# A nanobody against a DUF1292 protein

The nanobody covers a surface made mostly of strands, where acidic side chains lie beside hydrophobic ones. This surface belongs to the target, a DUF1292 domain-containing protein from Bacillota.

Target sequence: MTEVEVVTLEDGKDYTVVKEKQLDGITYLYLVSDDEEVAIRKVEAINGIDMIVTLDTDEEFDKVAEAFRD

Starting nanobody: QVQLQESGGGLVMTGGSLRLSCAVSGRTDSIYFVAWFRQAPGKEREFVSGMLWSDGSTYSADSVKDRFTISRDKTKNTVYLQMNSLKPEDTAVYYCAADRSRSRYVDVTEYAFAYWGQGTQVTVSS

The two are predicted to dock like this:
């Protein structure tokens, strides 16, 4: 049984981690809320802590979104 | 259940130091990340400093990282915030908060934290 991972984002909603992919050495998360809102985030390790951060540019977002379609 | 209780706030002069304490009780095995937040009048609560419960790794906001240090006394289940070189802009109510253990990832938005203390006032005068 795979445990469901949940995070709460700045909008106050709970998101399930639905997919994880690594692109260019960076881990990206595909997140879906109970009301089916979608968010994409990336993981940065800071002092050994896996922090969720927003993507930097629209180009980065488009590349990552295309990768999650596969 | 996790209960958090802050103490150690007070009035201090610019350049001074304070140490805040947060007593942690209840189901402490469910804690993943513990943090200090602060809220100045008319502003939103903002992240100050936090720590992974398991190994003590820390992360602090850039505005305080050279002045504030989060630490833990494992024997007392107490988390501390050592605040040095205090400035008037550090004046706020300081809250201790704990994240729910629902993933291996940390987001430092106040909404990610399920358990909160009632706050302790820190006032830094000129």
């Amino acid at each position: 049984m795979t445990e469901v991972e949940v995070v709460t984002l700045e909008d106050g909603k709970d998101y399930t981690v639905v997919k994880e992919k690594q692109l260019d050495g960076i881990t990206y998360l595909y997140l879906v809320s109970d009301d089916e809102e979608v968010a994409i985030r990336k993981v940065e390790a800071i002092n050994g802590i896996d922090m969720i951060v927003t993507l930097d540019t629209d180009e980065e977002f488009d590349k990552v979104a295309e990768a999650f379609r596969d | 259940q996790v209960q958090l209780q802050e103490s150690g706030g007070g009035l201090v002069m610019t350049g001074g130091s304070l140490r805040l304490s947060c007593a942690v009780s209840g189901r402490t095995d469910s804690i993943y990340f513990v943090a200090w937040f602060r809220q100045a009048p008319g502003k939103e609560r903002e992240f100050v400093s936090g720590m992974l419960w398991s190994d003590g790794s820390t992360y602090s906001a850039d505005s305080v990282k050279d002045r504030f240090t989060i630490s833990r006394d494992k024997t007392k289940n107490t988390v501390y915030l050592q605040m040095n070189s205090l400035k008037p802009e550090d004046t706020a109510v300081y809250y201790c908060a704990a994240d729910r253990s629902r993933s291996r990832y940390v987001d430092v938005t106040e909404y990610a934290f399920a358990y909160w203390g009632q706050g302790t006032q820190v006032t830094v005068s000129s």

All structures and binding effects described here come from computation, not experiment. Residues are numbered sequentially along each chain, without an antibody numbering scheme. Mutations are always in the nanobody, and each design is compared with its parent, the best design so far. The parent changes only where stated.

## Where CDR2 and CDR3 meet the target strands

Design 1. What is the effect of mutating leucine 52 to tryptophan, serine 103 to valine and valine 106 to tryptophan?

Result: Predicted affinity decreases sharply. In the parent, Leu52 rests on target Ile49 and Ser103 on target Glu5. Val106 touches target Ile49 and Met51, and its backbone pairs with those of target Asp50 and Ile52. The mutant cannot be placed reliably, so crowding by the larger side chains is only a possible explanation.

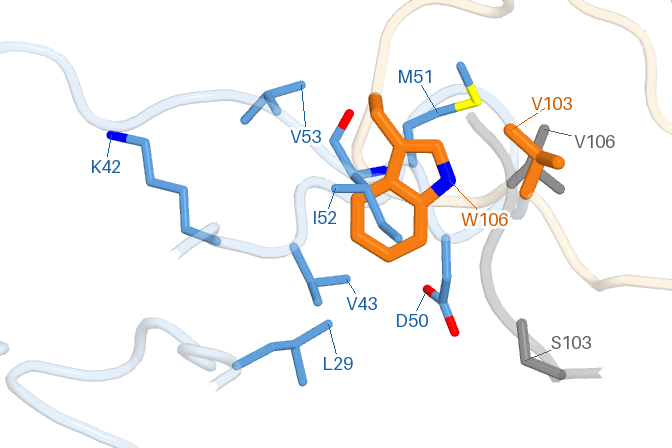
Valine 106 to tryptophan and serine 103 to valine are overlaid on the parent's pose, with old side chains gray, new ones orange and target residues, including Asp50, Met51 and Ile52, blue. Only one of the repeated predictions is pictured each time, with dashes for its possible hydrogen bonds; the discussion ignores those that don't recur across predictions.

Design 2. How does threonine 109 to asparagine, in CDR3, fare?

Result: The mutation is predicted to be beneficial, and this design becomes the parent. Thr109 lies against target Leu9 and Glu10. Asn109 keeps the Glu10 contact and forms a hydrogen bond to the backbone of target Thr8, probably because its amide reaches farther than the threonine hydroxyl.

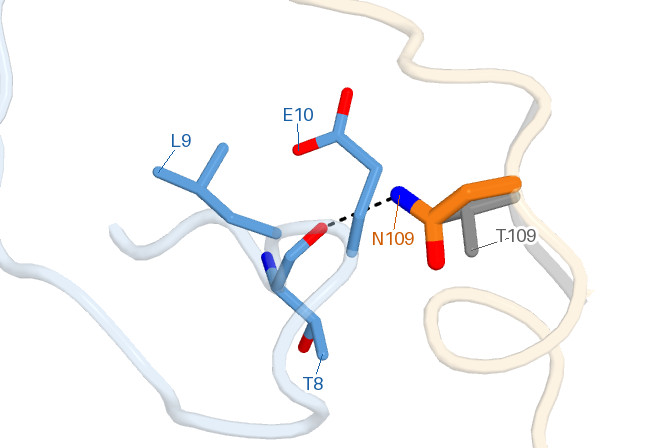
Threonine 109 to asparagine is shown beside target Thr8, Leu9 and Glu10.

Design 3. What follows from arginine 104 to lysine, tyrosine 105 to histidine and tyrosine 111 to phenylalanine, all in CDR3?

Result: By the model, this design is less likely to bind. Lys104 lacks the arginine's salt bridges to target Glu5 and Glu20. His105 hydrogen-bonds to target Glu5 in place of Glu20 and no longer touches Asp50, while Phe111 keeps the tyrosine's contacts. Nanobody Arg102 also loses its hydrogen bond to target Thr8. The lost polar contacts plausibly matter, though no mutation is tested alone.

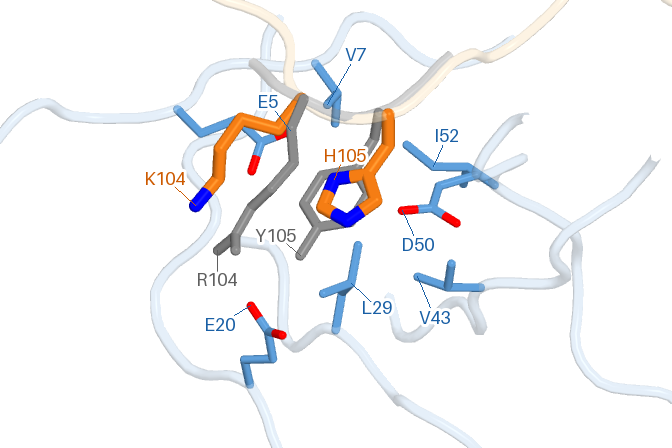
Tyrosine 105 to histidine and arginine 104 to lysine appear with target Glu5, Glu20, Leu29 and Asp50.

Design 4. What does aspartate 107 to serine do in CDR3?

Result: It is predicted to be neutral. Asp107 sits near target Glu10, a like charge, whereas Ser107 is uncharged and hydrogen-bonds to the backbone of target Thr8. Both differences look favorable, so the contacts do not explain the lack of gain.

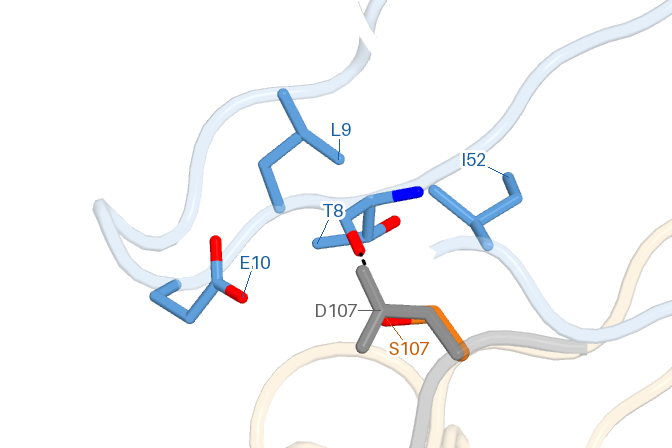
Aspartate 107 to serine is drawn with target Thr8, Leu9, Glu10 and Ile52.

## CDR3 and its neighboring loops

Design 5. What happens with phenylalanine 33 to methionine, valine 108 to threonine and tyrosine 111 to asparagine?

Result: The predicted effect is negative. Phe33, in CDR1, packs against target Ile49 and Val108 against target Met51, but their replacements only graze these residues. Asn111 stays on target Gly12 and trades packing on Glu10 for a hydrogen bond to its backbone. Thinner hydrophobic contact across the three sites may account for the decline.

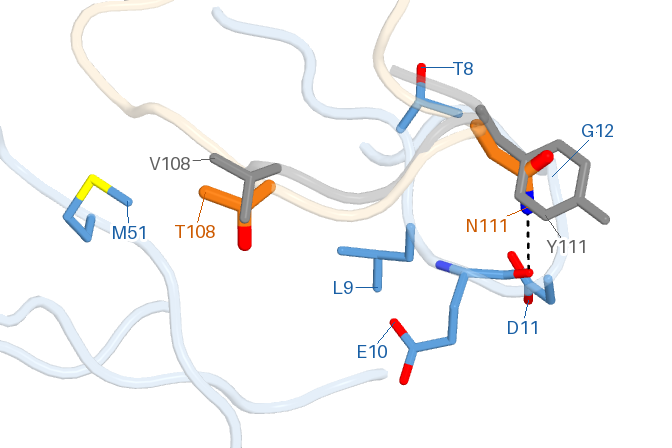
Tyrosine 111 to asparagine and valine 108 to threonine are shown with target Glu10, Gly12 and Met51.

Design 6. How does CDR3 respond to aspartate 99 to threonine, aspartate 107 to proline and alanine 112 to glycine?

Result: The combination is predicted to be strongly deleterious. No reliable complex emerges, although the original residues offer little direct contact: Asp99 has no stable partner on the target, Asp107 lies near target Glu10, and Ala112 just brushes target Thr8. Proline restricts a backbone and glycine loosens it, so the loop's shape may be disturbed.

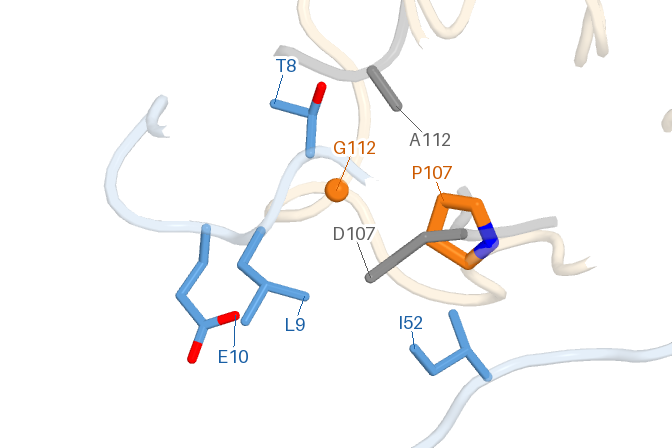
Aspartate 107 to proline and alanine 112 to glycine appear near target Thr8, Leu9, Glu10 and Ile52.

Design 7. What comes of tyrosine 59 to asparagine, arginine 102 to glycine and tyrosine 105 to isoleucine?

Result: The model makes binding far less likely. In the parent, Tyr59 covers target Ile46 and Met51, and Arg102 engages target Val6, Thr8 and Asp14. Tyr105 hydrogen-bonds to target Glu20 while lying among Leu29, Val43, Asp50 and Ile52. The mutant's position is uncertain, but shrinking three well-connected side chains probably removes too much of the interface.

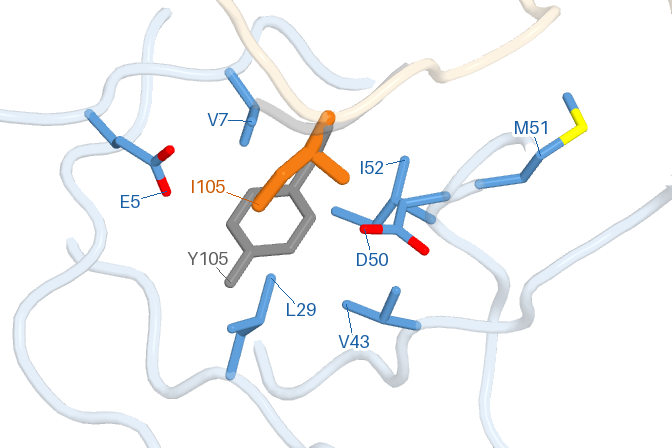
Tyrosine 105 to isoleucine is shown among target Leu29, Val43, Asp50 and Ile52.

Design 8. What is the effect of aspartate 99 to serine?

Result: Predicted affinity is essentially unchanged. Neither residue makes a lasting contact with the target from this CDR3 position, which fits the outcome.

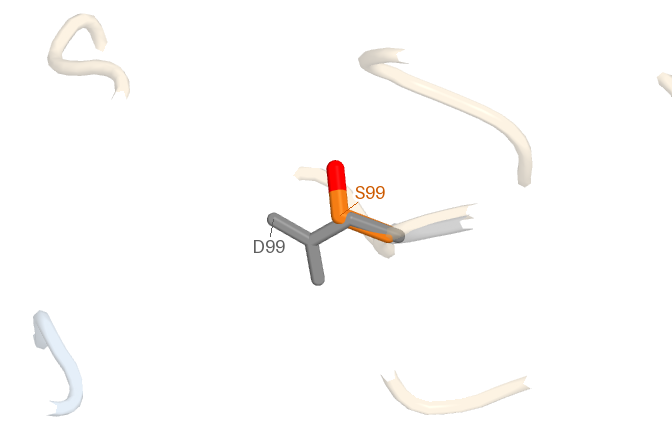
Aspartate 99 to serine is shown with no target residue near enough to draw.

Design 9. How do leucine 52 to tyrosine, aspartate 107 to glutamate and tyrosine 111 to phenylalanine fare together?

Result: Their predicted effect is strongly negative. Tyr52 still touches target Ile49, Glu107 still places a negative charge near target Glu10, and Phe111 still lies on target Glu10 and Gly12. Elsewhere, nanobody Tyr105 loses contact with target Asp50. These modest differences do not explain so large a drop.

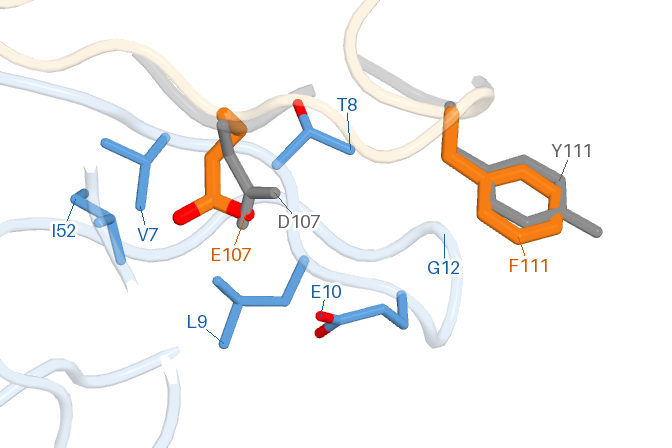
Tyrosine 111 to phenylalanine and aspartate 107 to glutamate appear with target Thr8, Glu10, Gly12 and Ile52.

## The hydrophobic patch and the target's N-terminal strands

Design 10. What happens with tyrosine 59 to valine, aspartate 99 to serine and aspartate 107 to serine?

Result: Predicted affinity increases, and all three mutations pass into the new parent. Val59, in CDR2, keeps the contacts with target Ile46 and Met51 and adds Ile49. Ser107 removes the like charge near target Glu10 and hydrogen-bonds to the Thr8 backbone, while position 99 still has no stable target contact. Each serine is neutral alone, which suggests that a compact valine suits this hydrophobic patch, although a joint effect remains possible.

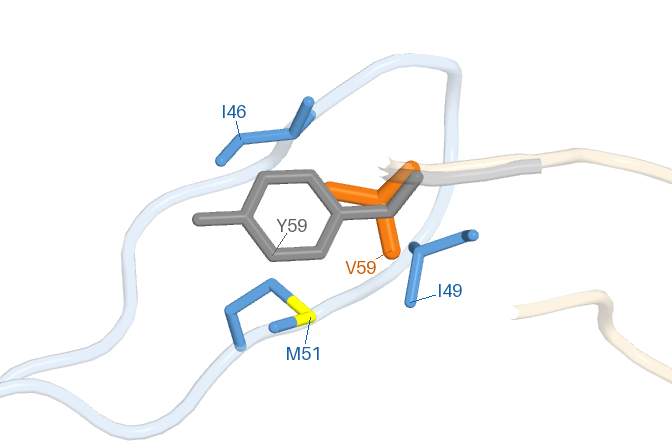
Tyrosine 59 to valine is drawn against target Ile46, Ile49 and Met51.

Design 11. What does arginine 102 to tyrosine do in CDR3?

Result: This mutation is predicted to be highly deleterious. Arg102 packs against target Val6 and pairs with its backbone, hydrogen-bonds to target Thr8 and forms a salt bridge with target Asp14. Tyr102 holds none of these, and nanobody Ser103 loses touch with target Glu5. A rigid, uncharged ring apparently cannot replace arginine's reach and charge.

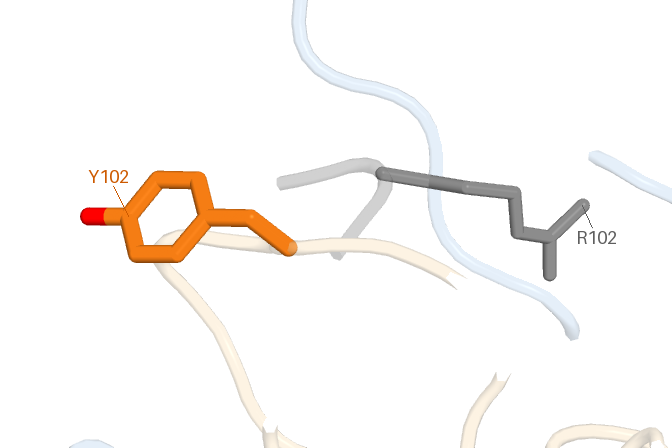
Arginine 102 to tyrosine is shown with the parent overlaid on the new pose and no target residue within drawing range.

Design 12. What follows from valine 59 to tyrosine, serine 107 to proline and phenylalanine 113 to isoleucine?

Result: The design is much less likely to bind, by the model. Tyr59 gives up target Ile49, and Pro107 loses the hydrogen bond to target Thr8. Position 113 has no stable target contact before or after. Both designs containing Pro107 fare very poorly, but each carries other mutations, so proline is only a suspect.

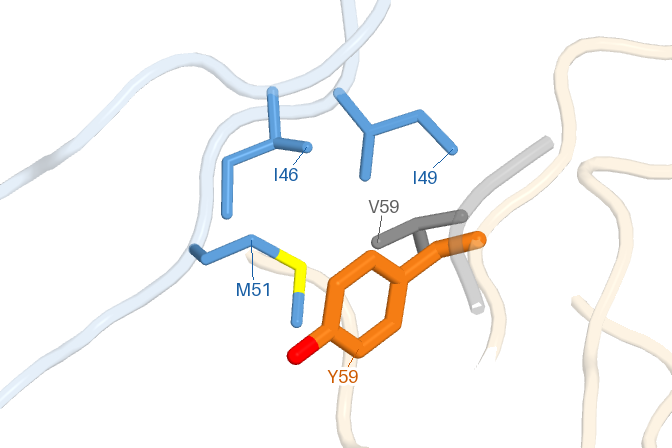
Valine 59 to tyrosine appears beside target Ile46, Ile49 and Met51.

Design 13. How does tyrosine 111 to valine fare?

Result: Predicted affinity decreases. Val111 keeps target Gly12 but touches Thr8 instead of Glu10. Nanobody Ser107 and Asn109 both lose their hydrogen bonds to the backbone of target Thr8, suggesting that the large ring helps position this stretch of CDR3.

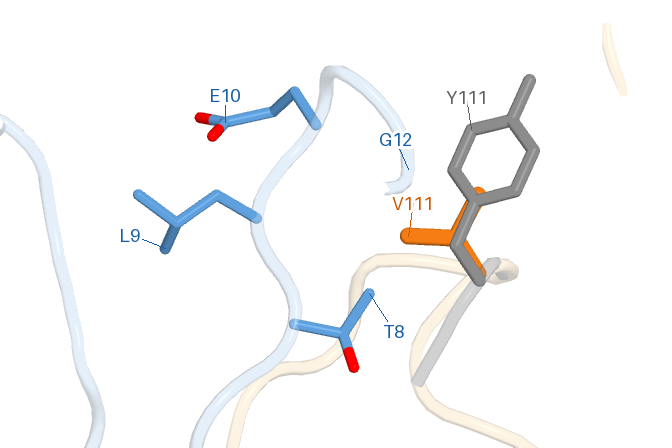
Tyrosine 111 to valine is shown with target Thr8, Leu9, Glu10 and Gly12.

Design 14. What comes of serine 107 to isoleucine?

Result: The predicted effect is positive, making this design the parent. Position 107 gives up its hydrogen bond to target Thr8 and packs against target Ile52, while nanobody Arg104 gains packing on target Glu5. Covering hydrophobic surface seems to be worth more here than a hydrogen bond that water could also supply.

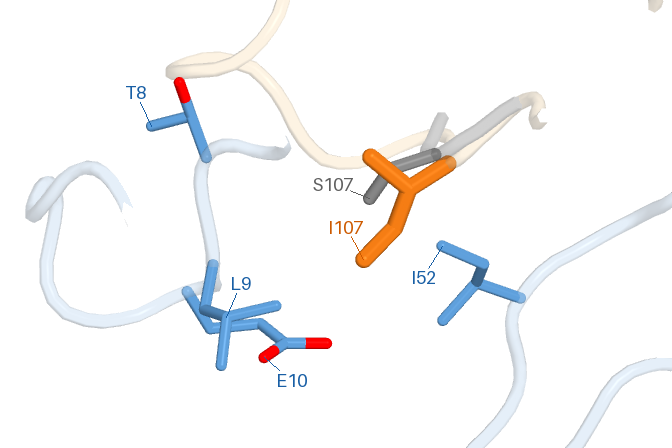
Serine 107 to isoleucine is drawn with target Thr8, Leu9, Glu10 and Ile52.

## Around target Asn47 and Glu5

Design 15. What is the effect of threonine 58 to isoleucine in CDR2?

Result: The model finds binding about as likely as before. Both residues make the same backbone hydrogen bond with target Asn47, a contact that appears to depend little on the side chain.

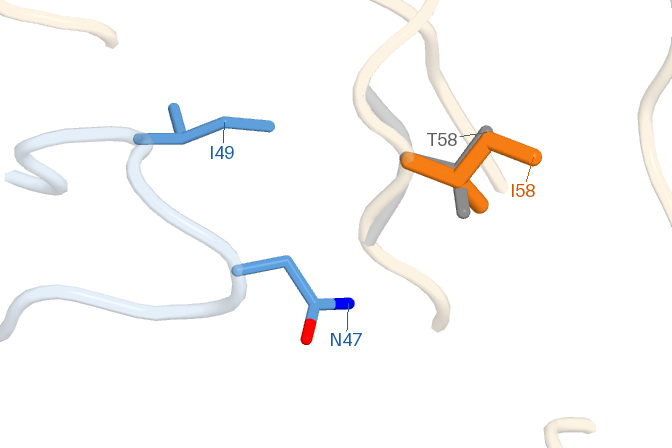
Threonine 58 to isoleucine appears near target Asn47 and Ile49.

Design 16. What happens with serine 103 to tyrosine in CDR3?

Result: A large decrease in affinity is predicted. Ser103 lies against target Glu5, whereas Tyr103 meets target Val7. Its neighbor Arg102 loses backbone pairing and packing with target Val6, along with the hydrogen bond to Thr8. The ring may push the loop away from the strand.

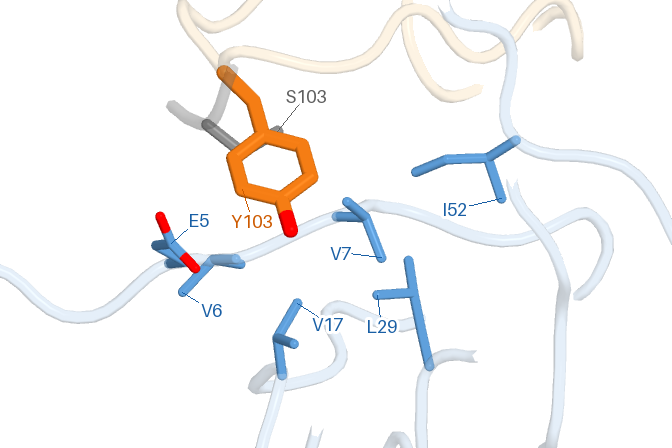
Serine 103 to tyrosine is shown with target Glu5, Val6 and Val7.

Design 17. What does serine 103 to asparagine do?

Result: It too is predicted to be strongly deleterious. Asn103 makes only glancing contact with target Glu5 and Val6, which hardly explains the size of the effect. Since both larger residues fare badly, the site may need one as small as serine.

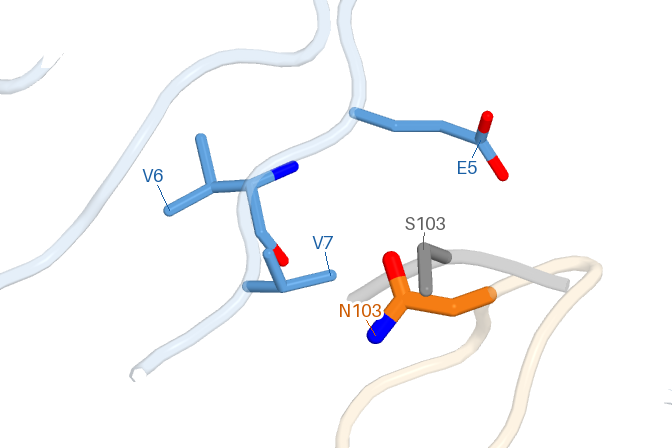
Serine 103 to asparagine is drawn beside target Glu5, Val6 and Val7.

Design 18. How does serine 57 to arginine, in CDR2, fare?

Result: The predicted effect is neutral. Arg57 keeps the contact with target Ile49 and adds a hydrogen bond to the backbone of target Gly48. The cost of holding a long, flexible side chain still may offset that bond.

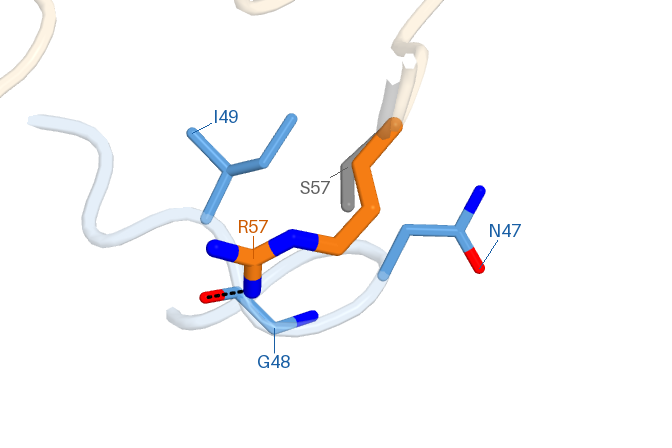
Serine 57 to arginine appears with target Asn47, Gly48 and Ile49.

## The whole interface

Design 14 is the best overall, with predicted binding far better than that of the starting nanobody. It carries tyrosine 59 to valine, aspartate 99 to serine, aspartate 107 to isoleucine (by way of serine) and threonine 109 to asparagine. Its interface is modelled with confidence.

Final nanobody: QVQLQESGGGLVMTGGSLRLSCAVSGRTDSIYFVAWFRQAPGKEREFVSGMLWSDGSTVSADSVKDRFTISRDKTKNTVYLQMNSLKPEDTAVYYCAASRSRSRYVIVNEYAFAYWGQGTQVTVSS

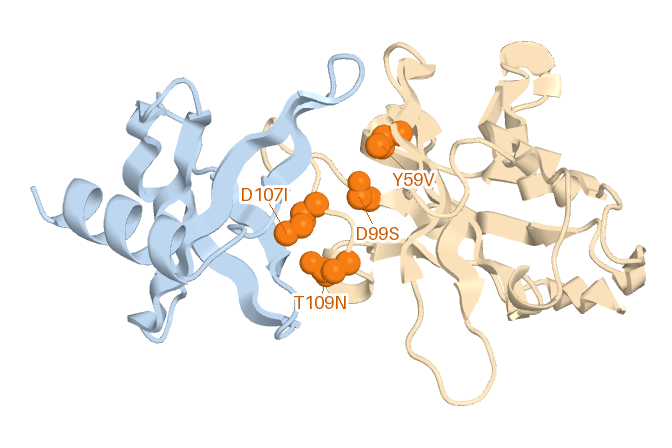
The final complex shows the target in pale blue and the nanobody in pale orange, with side chains that differ from the start as orange spheres.

The predictions favor a binder whose CDR3 pairs with the target backbone in two places: Arg102 with target Val6, and Val106 with target Asp50 and Ile52. Single mutations support arginine at 102, facing target Asp14, and a small serine at 103. They also support asparagine at 109, reaching the backbone of target Thr8, and tyrosine over valine at 111. Arg104 and Tyr105 complement the target's acidic Glu5 and Glu20, though they are tested only in combinations.

On the hydrophobic surface, the predictions favor aliphatic side chains: Ile107 against target Ile52 and, less certainly, Val59, Val106 and Val108 over the patch of target Ile46, Ile49 and Met51. Nanobody positions 57, 58 and 99 accept the single mutations tried without predicted gain.

The predictions disfavor enlarging position 103, giving up the salt bridges of Arg102 and Arg104 and, tentatively, thinning the hydrophobic contacts or putting proline at 107. An extra hydrogen bond does not by itself guarantee higher predicted affinity.